Biochemist: An asparagine near the start of a helix, offering both backbone and side chain for hydrogen bonds, marks the site on our target, a response regulator receiver protein from the Parcubacteria group.

The target sequence is: MRIVIVEDEIALVKVLGEKFKREGFDVSVATNGEDAVRVIRSQEPDLVLLDLILPKKDGFAVLSELAGKKATIPVVVLSNLGQAEDERKAKELGAVDYLVKTQHPINEVVEKVRGHLMSRSK

The starting design, an 88-residue minibinder, is: NSIKEKIREKIEDLKHNRKQLKNLKPVAIKFIKRDEKYFKRKYPGDEKKAKEKLAEFVEEVIDVYKIIKKQLKEAEREIRELERKLAQ

A model of the two together, with the target as the first chain:
Amino acid sequence: MRIVIVEDEIALVKVLGEKFKREGFDVSVATNGEDAVRVIRSQEPDLVLLDLILPKKDGFAVLSELAGKKATIPVVVLSNLGQAEDERKAKELGAVDYLVKTQHPINEVVEKVRGHLMSRSK
Amino acid sequence: NSIKEKIREKIEDLKHNRKQLKNLKPVAIKFIKRDEKYFKRKYPGDEKKAKEKLAEFVEEVIDVYKIIKKQLKEAEREIRELERKLAQ
């Protein structure tokens, strides 16, 4: 299974990426919103882990563009934006989960992402 | 887009990454502190297992920290080289 991580925080990307690789996932990374769309289309991942605050292209815009695809790829948002309005907007745009970075341990993020992958493998 | 403008853009990207890499130690400590709580919740009543799993995570973070420190040194060299090219 393949995960695309869209995140510009280098330390977080490296820790998450290493943990997913140790669990047998292929991992691809995009560090800005423009690259995110390109990488996702090229890699055709089983899940996208998406930060909303990104250079060059807004993460909400990335999420909106992904929502237009016929084959729906689950998107889990992982962001510092902790307001209920941000979560509501992300879920209206099709996010299957919303995780606030400051509230979720890294291993909990990994566990939640794995849970979404298991529910999609039918 | 001129070659000099492309070089300036690369330098700014490298400087942004360098700034994040300089803050690595407090970020790593933050990750470890949060995940300590996760392991305690996951293995209630089994402190030995919780500590073992936390130690494994700490080693993963240390390995990542070493890689990132190496990348920081490489970025600093690349910035200096590109700035020298701009001065020409």
């Amino acid at each position: 299974m393949r995960i695309v991580i869209v995140e510009d925080e280098i330390a977080l990307v490296k820790v998450l990426g290493e943990k997913f690789k140790r669990e047998g996932f292929d991992v691809s990374v995009a560090t800005n919103g423009e690259d995110a769309v390109r990488v996702i289309r090229s890699q055709e991942p089983d899940l996208v882990l998406l930060d909303l605050i990104l250079p060059k292209k807004d993460g909400f815009a990335v999420l909106s563009e992904l929502a237009g695809k016929k084959a729906t790829i689950p998107v889990v948002v992982l962001s510092n934006l902790g307001q209920a309005e941000d979560e509501r907007k992300a879920k209206e745009l099709g996010a299957v989960d919303y995780l606030v970075k400051t509230q979720h341990p890294i291993n909990e993020v990994v566990e939640k992402v794995r849970g979404h992958l298991m529910s999609r493998s039918k | 887009n001129s070659i000099k403008e492309k070089i300036r853009e690369k330098i700014e990207d490298l400087k942004h990454n360098r700034k994040q890499l300089k803050n690595l130690k407090p970020v790593a400590i933050k990750f470890i502190k949060r995940d300590e709580k996760y392991f305690k919740r996951k293995y209630p009543g089994d402190e030995k297992k919780a500590k073992e799993k936390l130690a494994e995570f700490v080693e993963e973070v240390i390995d990542v920290y070493k890689i990132i420190k190496k990348q920081l040194k490489e970025a600093e060299r690349e910035i200096r080289e590109l700035e020298r090219k701009l001065a020409q």

How do they meet?

Structural biologist: The binder's first helix runs from target I10 and A11 to that asparagine, N107, while its second lies along target K14, V15 and K19. Every structure and outcome here is computed, with nothing measured in a lab. Each variant is built on the best design so far, the incumbent, and compared with it.

Biochemist: What does R34D/D35E do to complex formation?

Structural biologist: Complex formation is predicted to be favoured. In the first helix, binder D34 keeps contact with target P105 but gives up the arginine's contacts with target K101 and T102. Binder E35 preserves the hydrogen bonds to target N107 and the backbone of I106 and N107, and binder Y38 gains contact with target E111. Neither edit can be credited alone, and both carry forward.

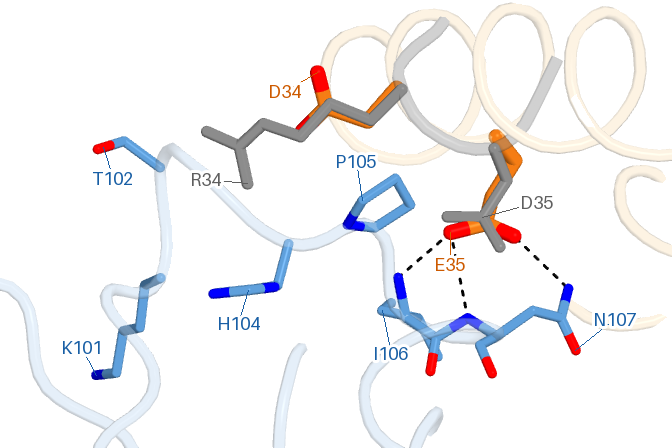
R34D/D35E is shown with old side chains in gray, new ones in orange, and target residues including K101, P105 and N107 in blue. Dashes in these pictures mark polar contacts in a single prediction; the discussion ignores those that don't recur across predictions.

Biochemist: Does F31R/E35N make a better or a worse binder?

Structural biologist: A far worse one, by prediction, with no reliable placement on the target. In the incumbent, binder F31 rests against target A11, L12, V15 and I106. Arginine would bring charge into that hydrophobic patch, while asparagine removes the charge at binder position 35. Either could be responsible.

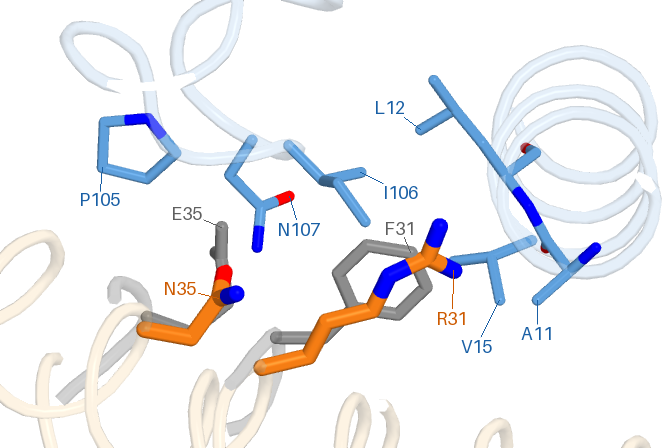
F31R/E35N is overlaid on the earlier pose beside target A11, L12, V15, I106 and N107.

Biochemist: Would E35R/E78L bind less well than the incumbent?

Structural biologist: Yes, far less well in the prediction, which finds no dependable pose. Binder E78, in the second helix, has no steady target contact, so suspicion falls on E35R. Backbone NH groups at the start of a helix, as at target I106 and N107, suit a carboxylate, and arginine's side chain cannot accept their hydrogen bonds.

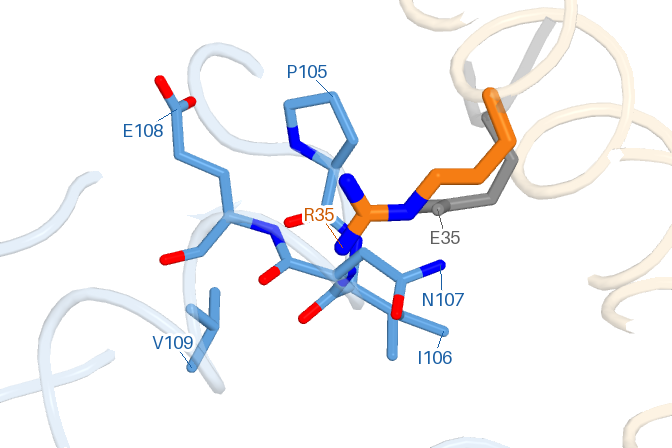
E35R is overlaid on the earlier pose near target P105, I106, N107 and E108.

Biochemist: If N17Y/L24I/E35D were the only difference, would binding remain the same?

Structural biologist: No, it is predicted to increase. Binder N17 and L24 only graze target I10 and A11, respectively, whereas Y17 and I24 pack against them. Binder D35 keeps the hydrogen bonds around target N107. Elsewhere, binder V27, F39 and F57 gain contacts while Y38, E60 and I68 lose some. Better hydrophobic coverage may explain the gain, and all three edits enter the incumbent.

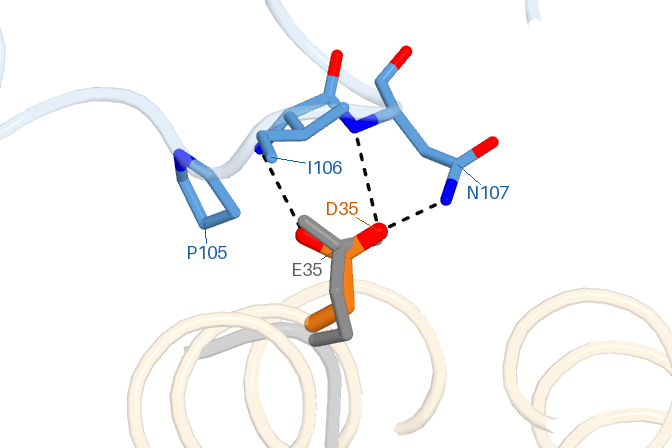
E35D is shown with target P105, I106 and N107.

Biochemist: What's D35R/E47L likely to do to binding?

Structural biologist: It is expected to diminish it greatly, and the binder cannot be placed with confidence. Binder E47 makes no lasting contact with the target. Arginine again replaces the acid facing the backbone of target I106 and N107, which makes it the likelier cause.

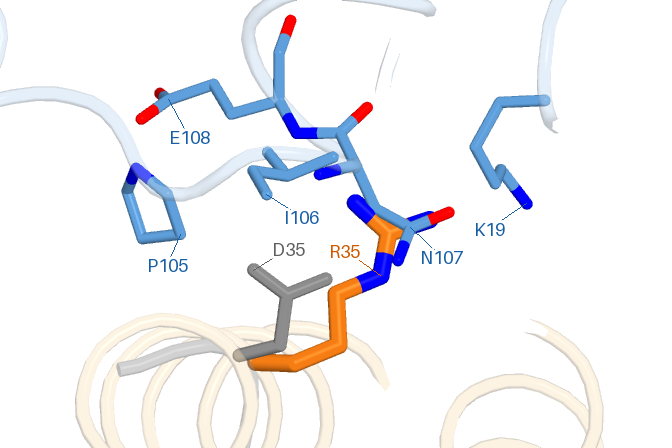
D35R is superimposed on the earlier pose with target K19, I106, N107 and E108.

Biochemist: How does Y38H/I68T affect complex formation?

Structural biologist: Complex formation is predicted to be strongly disfavoured. In the incumbent, binder Y38 lies across target P105, N107 and E108, and binder I68 meets target K14. Both replacements are smaller and more polar, so packing may suffer, but without a trustworthy pose I cannot separate their effects.

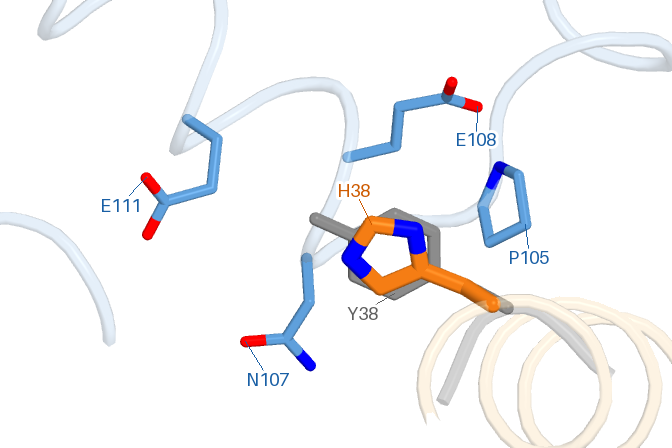
Y38H is overlaid on the earlier pose beside target P105, N107, E108 and E111.

Biochemist: Is the binder better or worse with D35L/F57E?

Structural biologist: Much worse in the prediction, with no settled binding mode. Leucine cannot make the side-chain hydrogen bonds of binder D35. Binder F57, on the second helix, covers target V15, K19 and I106, and a glutamate probably fits that largely nonpolar surface poorly despite the lysine.

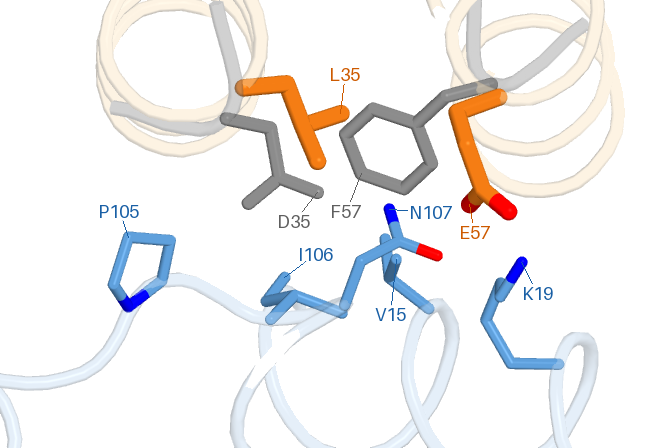
D35L/F57E is laid onto the earlier pose with target V15, K19, I106 and N107.

Biochemist: Would D35L/F57N bind less well than the incumbent?

Structural biologist: Yes, predicted binding is far weaker, and the pose is again uncertain. A neutral residue at binder position 57 brings no rescue, so added negative charge cannot explain both results. Both variants lose the aromatic ring and carry D35L, leaving those causes entangled.

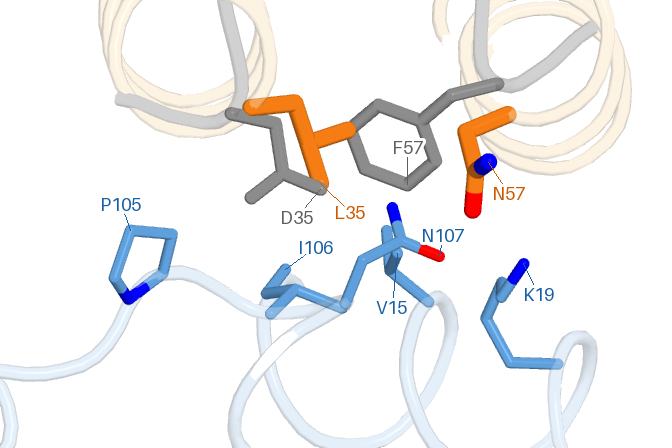
D35L/F57N is laid onto the earlier pose with target V15, K19, I106 and N107.

Biochemist: With only Q20H/Y38F/V64R changed, would binding stay the same?

Structural biologist: No, it is predicted to fall sharply, leaving no reliable pose. In the incumbent, binder Q20 touches target I10, and binder V64 sits against target K14, V15 and E18. Arginine could crowd that spot, but the new histidine or the loss of binder Y38's hydroxyl could also matter.

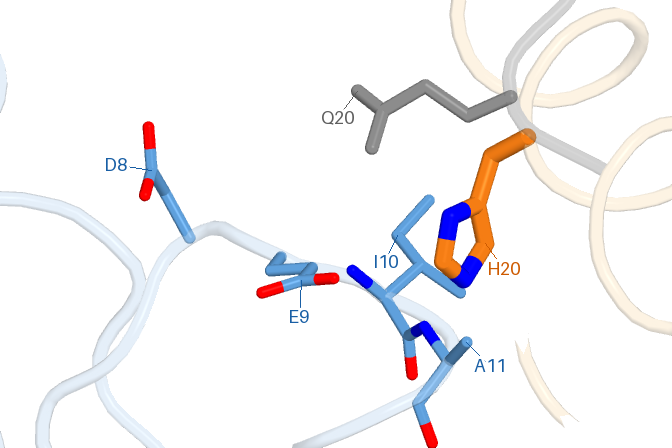
Q20H is superimposed on the earlier pose near target D8, E9, I10 and A11.

Biochemist: What is the likely effect of I68S/Q71D?

Structural biologist: A large gain in predicted binding. Both second-helix positions face target K14. Binder S68 still contacts it, as the isoleucine does, while D71 turns the glutamine's hydrogen bond into a salt bridge. Pairing the lysine's charge is a plausible reason, though the smaller, polar serine may help too. This variant becomes the incumbent.

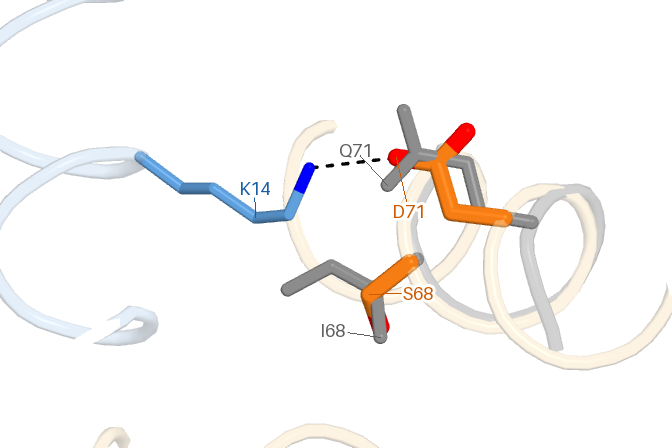
I68S/Q71D is shown with target K14.

Biochemist: What is the prediction for complex formation with A28L?

Structural biologist: It is predicted to be favoured. Binder A28, in the first helix, has no steady target contact, whereas leucine just reaches target A11 and V15. It may extend the hydrophobic surface beside binder F31, although such light contact only partly explains the gain. Here the credit belongs to a single edit, and it carries forward.

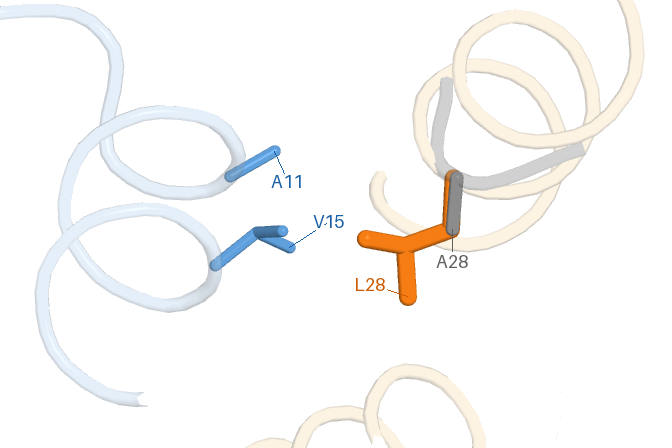
A28L is shown beside target A11 and V15.

Biochemist: Does D13Y/K42S give a better or a worse binder?

Structural biologist: Neither; predicted binding stays comparable. The salt bridges from binder D13 to target K56 and from binder K42 to target E111 disappear. The tyrosine only brushes target T31, and the serine finds no regular partner. These bridges seem dispensable, perhaps because water competes for them. The incumbent stays.

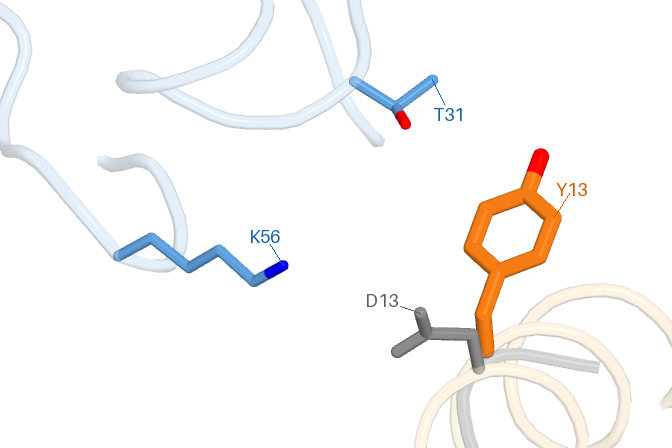
D13Y is shown with target T31 and K56.

Biochemist: Would L21E/F31W bind less well than the incumbent?

Structural biologist: Yes, far less well as modelled, and in a different pose. Binder L21 lightly touches target I10 and K14, which E21 does not. Binder W31 leaves target A11 and reaches target L16, L78, K101, P105 and the H104 backbone. The larger ring or the new charge may drive the shift, so an extensively contacted side chain need not mean a better interface.

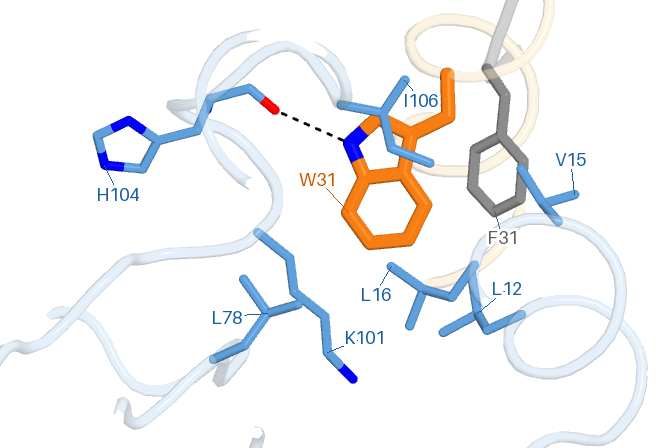
F31W is shown among target L12, V15, L16, L78, K101, H104 and I106.

Biochemist: If Y17I/Q20Y/E60D were the only change, would binding hold steady?

Structural biologist: No, it is predicted to decrease. Binder I17 still meets target I10, but Y20 trades the glutamine's hydrogen bonds to the backbone of target D8 and I10 for bonding to that of A11. Binder D60 keeps the salt bridge to target K19 and also pairs with R22, while binder S68 loses target K14. The losses may outweigh the gains, and none of the edits is kept.

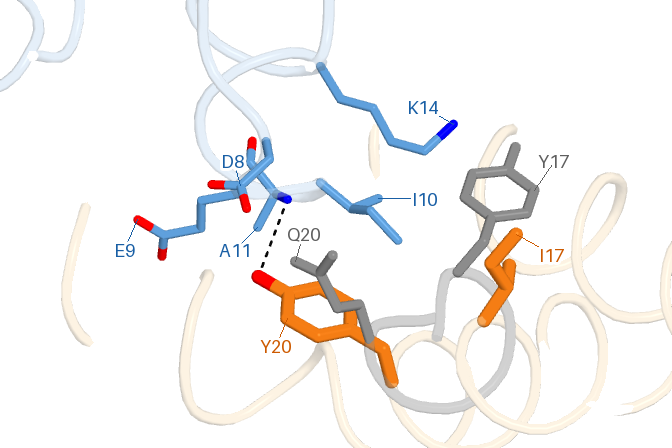
Y17I/Q20Y is shown with target D8, I10, A11 and K14.

Biochemist: What's D13E/F31I likely to do?

Structural biologist: Likely nothing much to predicted binding. Binder E13 retains the salt bridge to target K56. Binder I31 covers target A11, V15 and I106 but misses L12, and binder D34 and F57 lose touch with target P105 and I106, respectively. The patch appears to accept an aliphatic side chain, but the incumbent is unchanged.

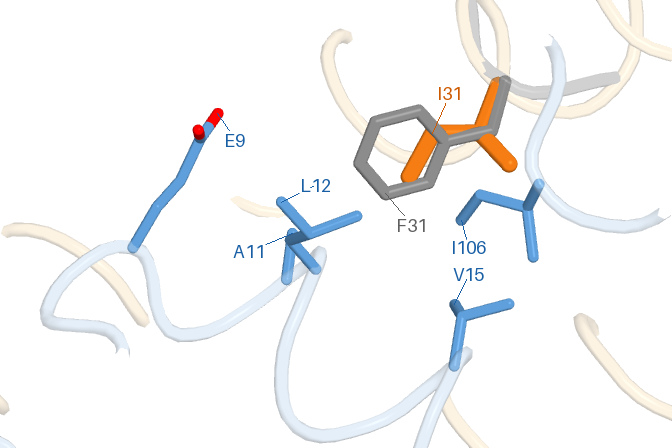
F31I is shown against target A11, L12, V15 and I106.

Biochemist: How does complex formation respond to D13E/R41N?

Structural biologist: It is predicted to be essentially unaffected. Binder E13 again pairs with target K56. Binder R41 only skims target P105 and E108, so little seems lost when asparagine falls short of them. Neither edit is adopted.

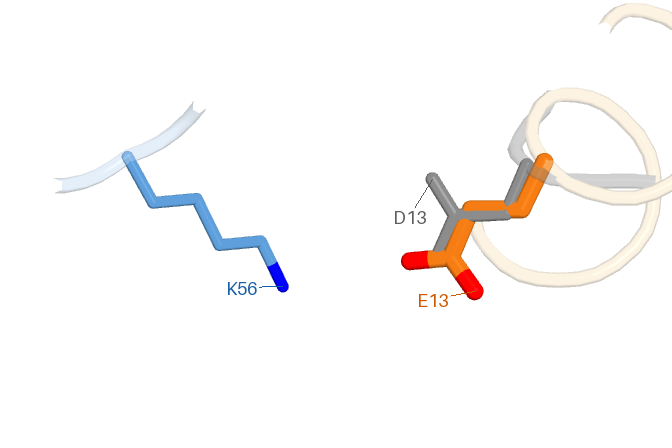
D13E is shown with target K56.

Biochemist: Is H16E/F31Y a better or a worse binder?

Structural biologist: Neither; it is computed to be comparable, so the incumbent stands. Binder E16 loses the histidine's hydrogen bond to target D8. Binder Y31 keeps the phenylalanine's packing and adds a hydrogen bond to the backbone of target L12. The effects may both be small, or they may cancel.

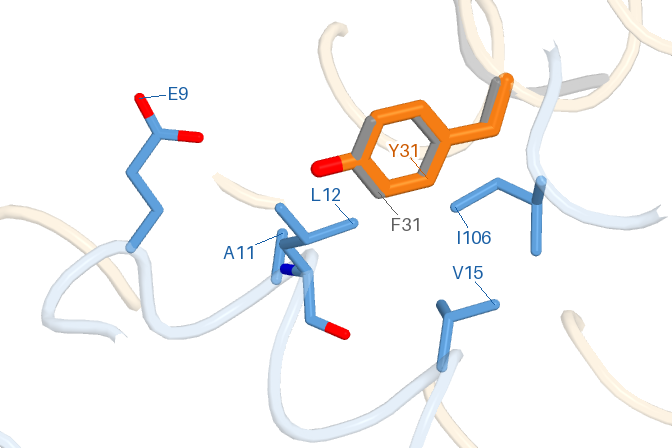
F31Y is shown against target A11, L12, V15 and I106.

Biochemist: Which design comes out best overall?

Structural biologist: The one carrying N17Y/L24I/A28L/R34D/I68S/Q71D. It has a confidently modelled interface and is predicted to bind far better than the start.

Its sequence is: NSIKEKIREKIEDLKHYRKQLKNIKPVLIKFIKDDEKYFKRKYPGDEKKAKEKLAEFVEEVIDVYKISKKDLKEAEREIRELERKLAQ

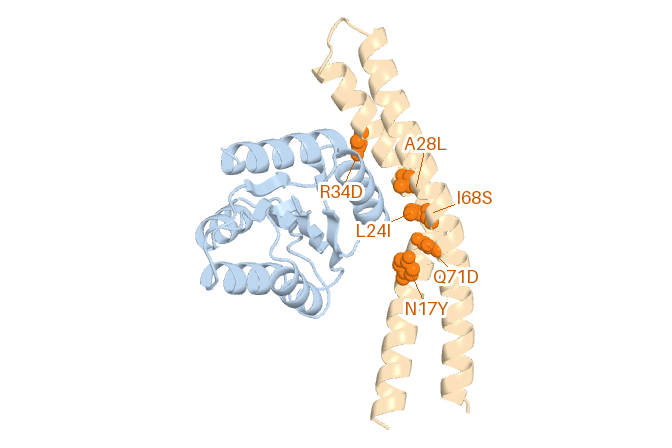
The whole final complex is shown with the target in pale blue, the binder in pale orange, and side chains that differ from the start as orange spheres.

Biochemist: What does this target want from a binder?

Structural biologist: The predictions favour an acid, aspartate or glutamate, at binder position 35 to cap the target helix at I106 and N107. They also favour a hydrophobic side chain at binder position 31 against target A11, V15 and I106, with phenylalanine, isoleucine and tyrosine variants faring alike. Binder Y17, I24 and L28 extend that packing around target I10 and A11. On the second helix, the preferred combination at target K14 is a small polar residue at binder position 68 with an acid at 71.

Binder Q20 is worth keeping for its bonds to the target backbone, and Y38, F57 and V64 for their packing, though that evidence comes from combined edits. Binder positions 13, 16, 41 and 42 look more forgiving. The predictions argue against removing the acid at binder position 35, putting charge at the hydrophobic positions 21, 31, 57 or 64, and using tryptophan at 31, at least alongside L21E.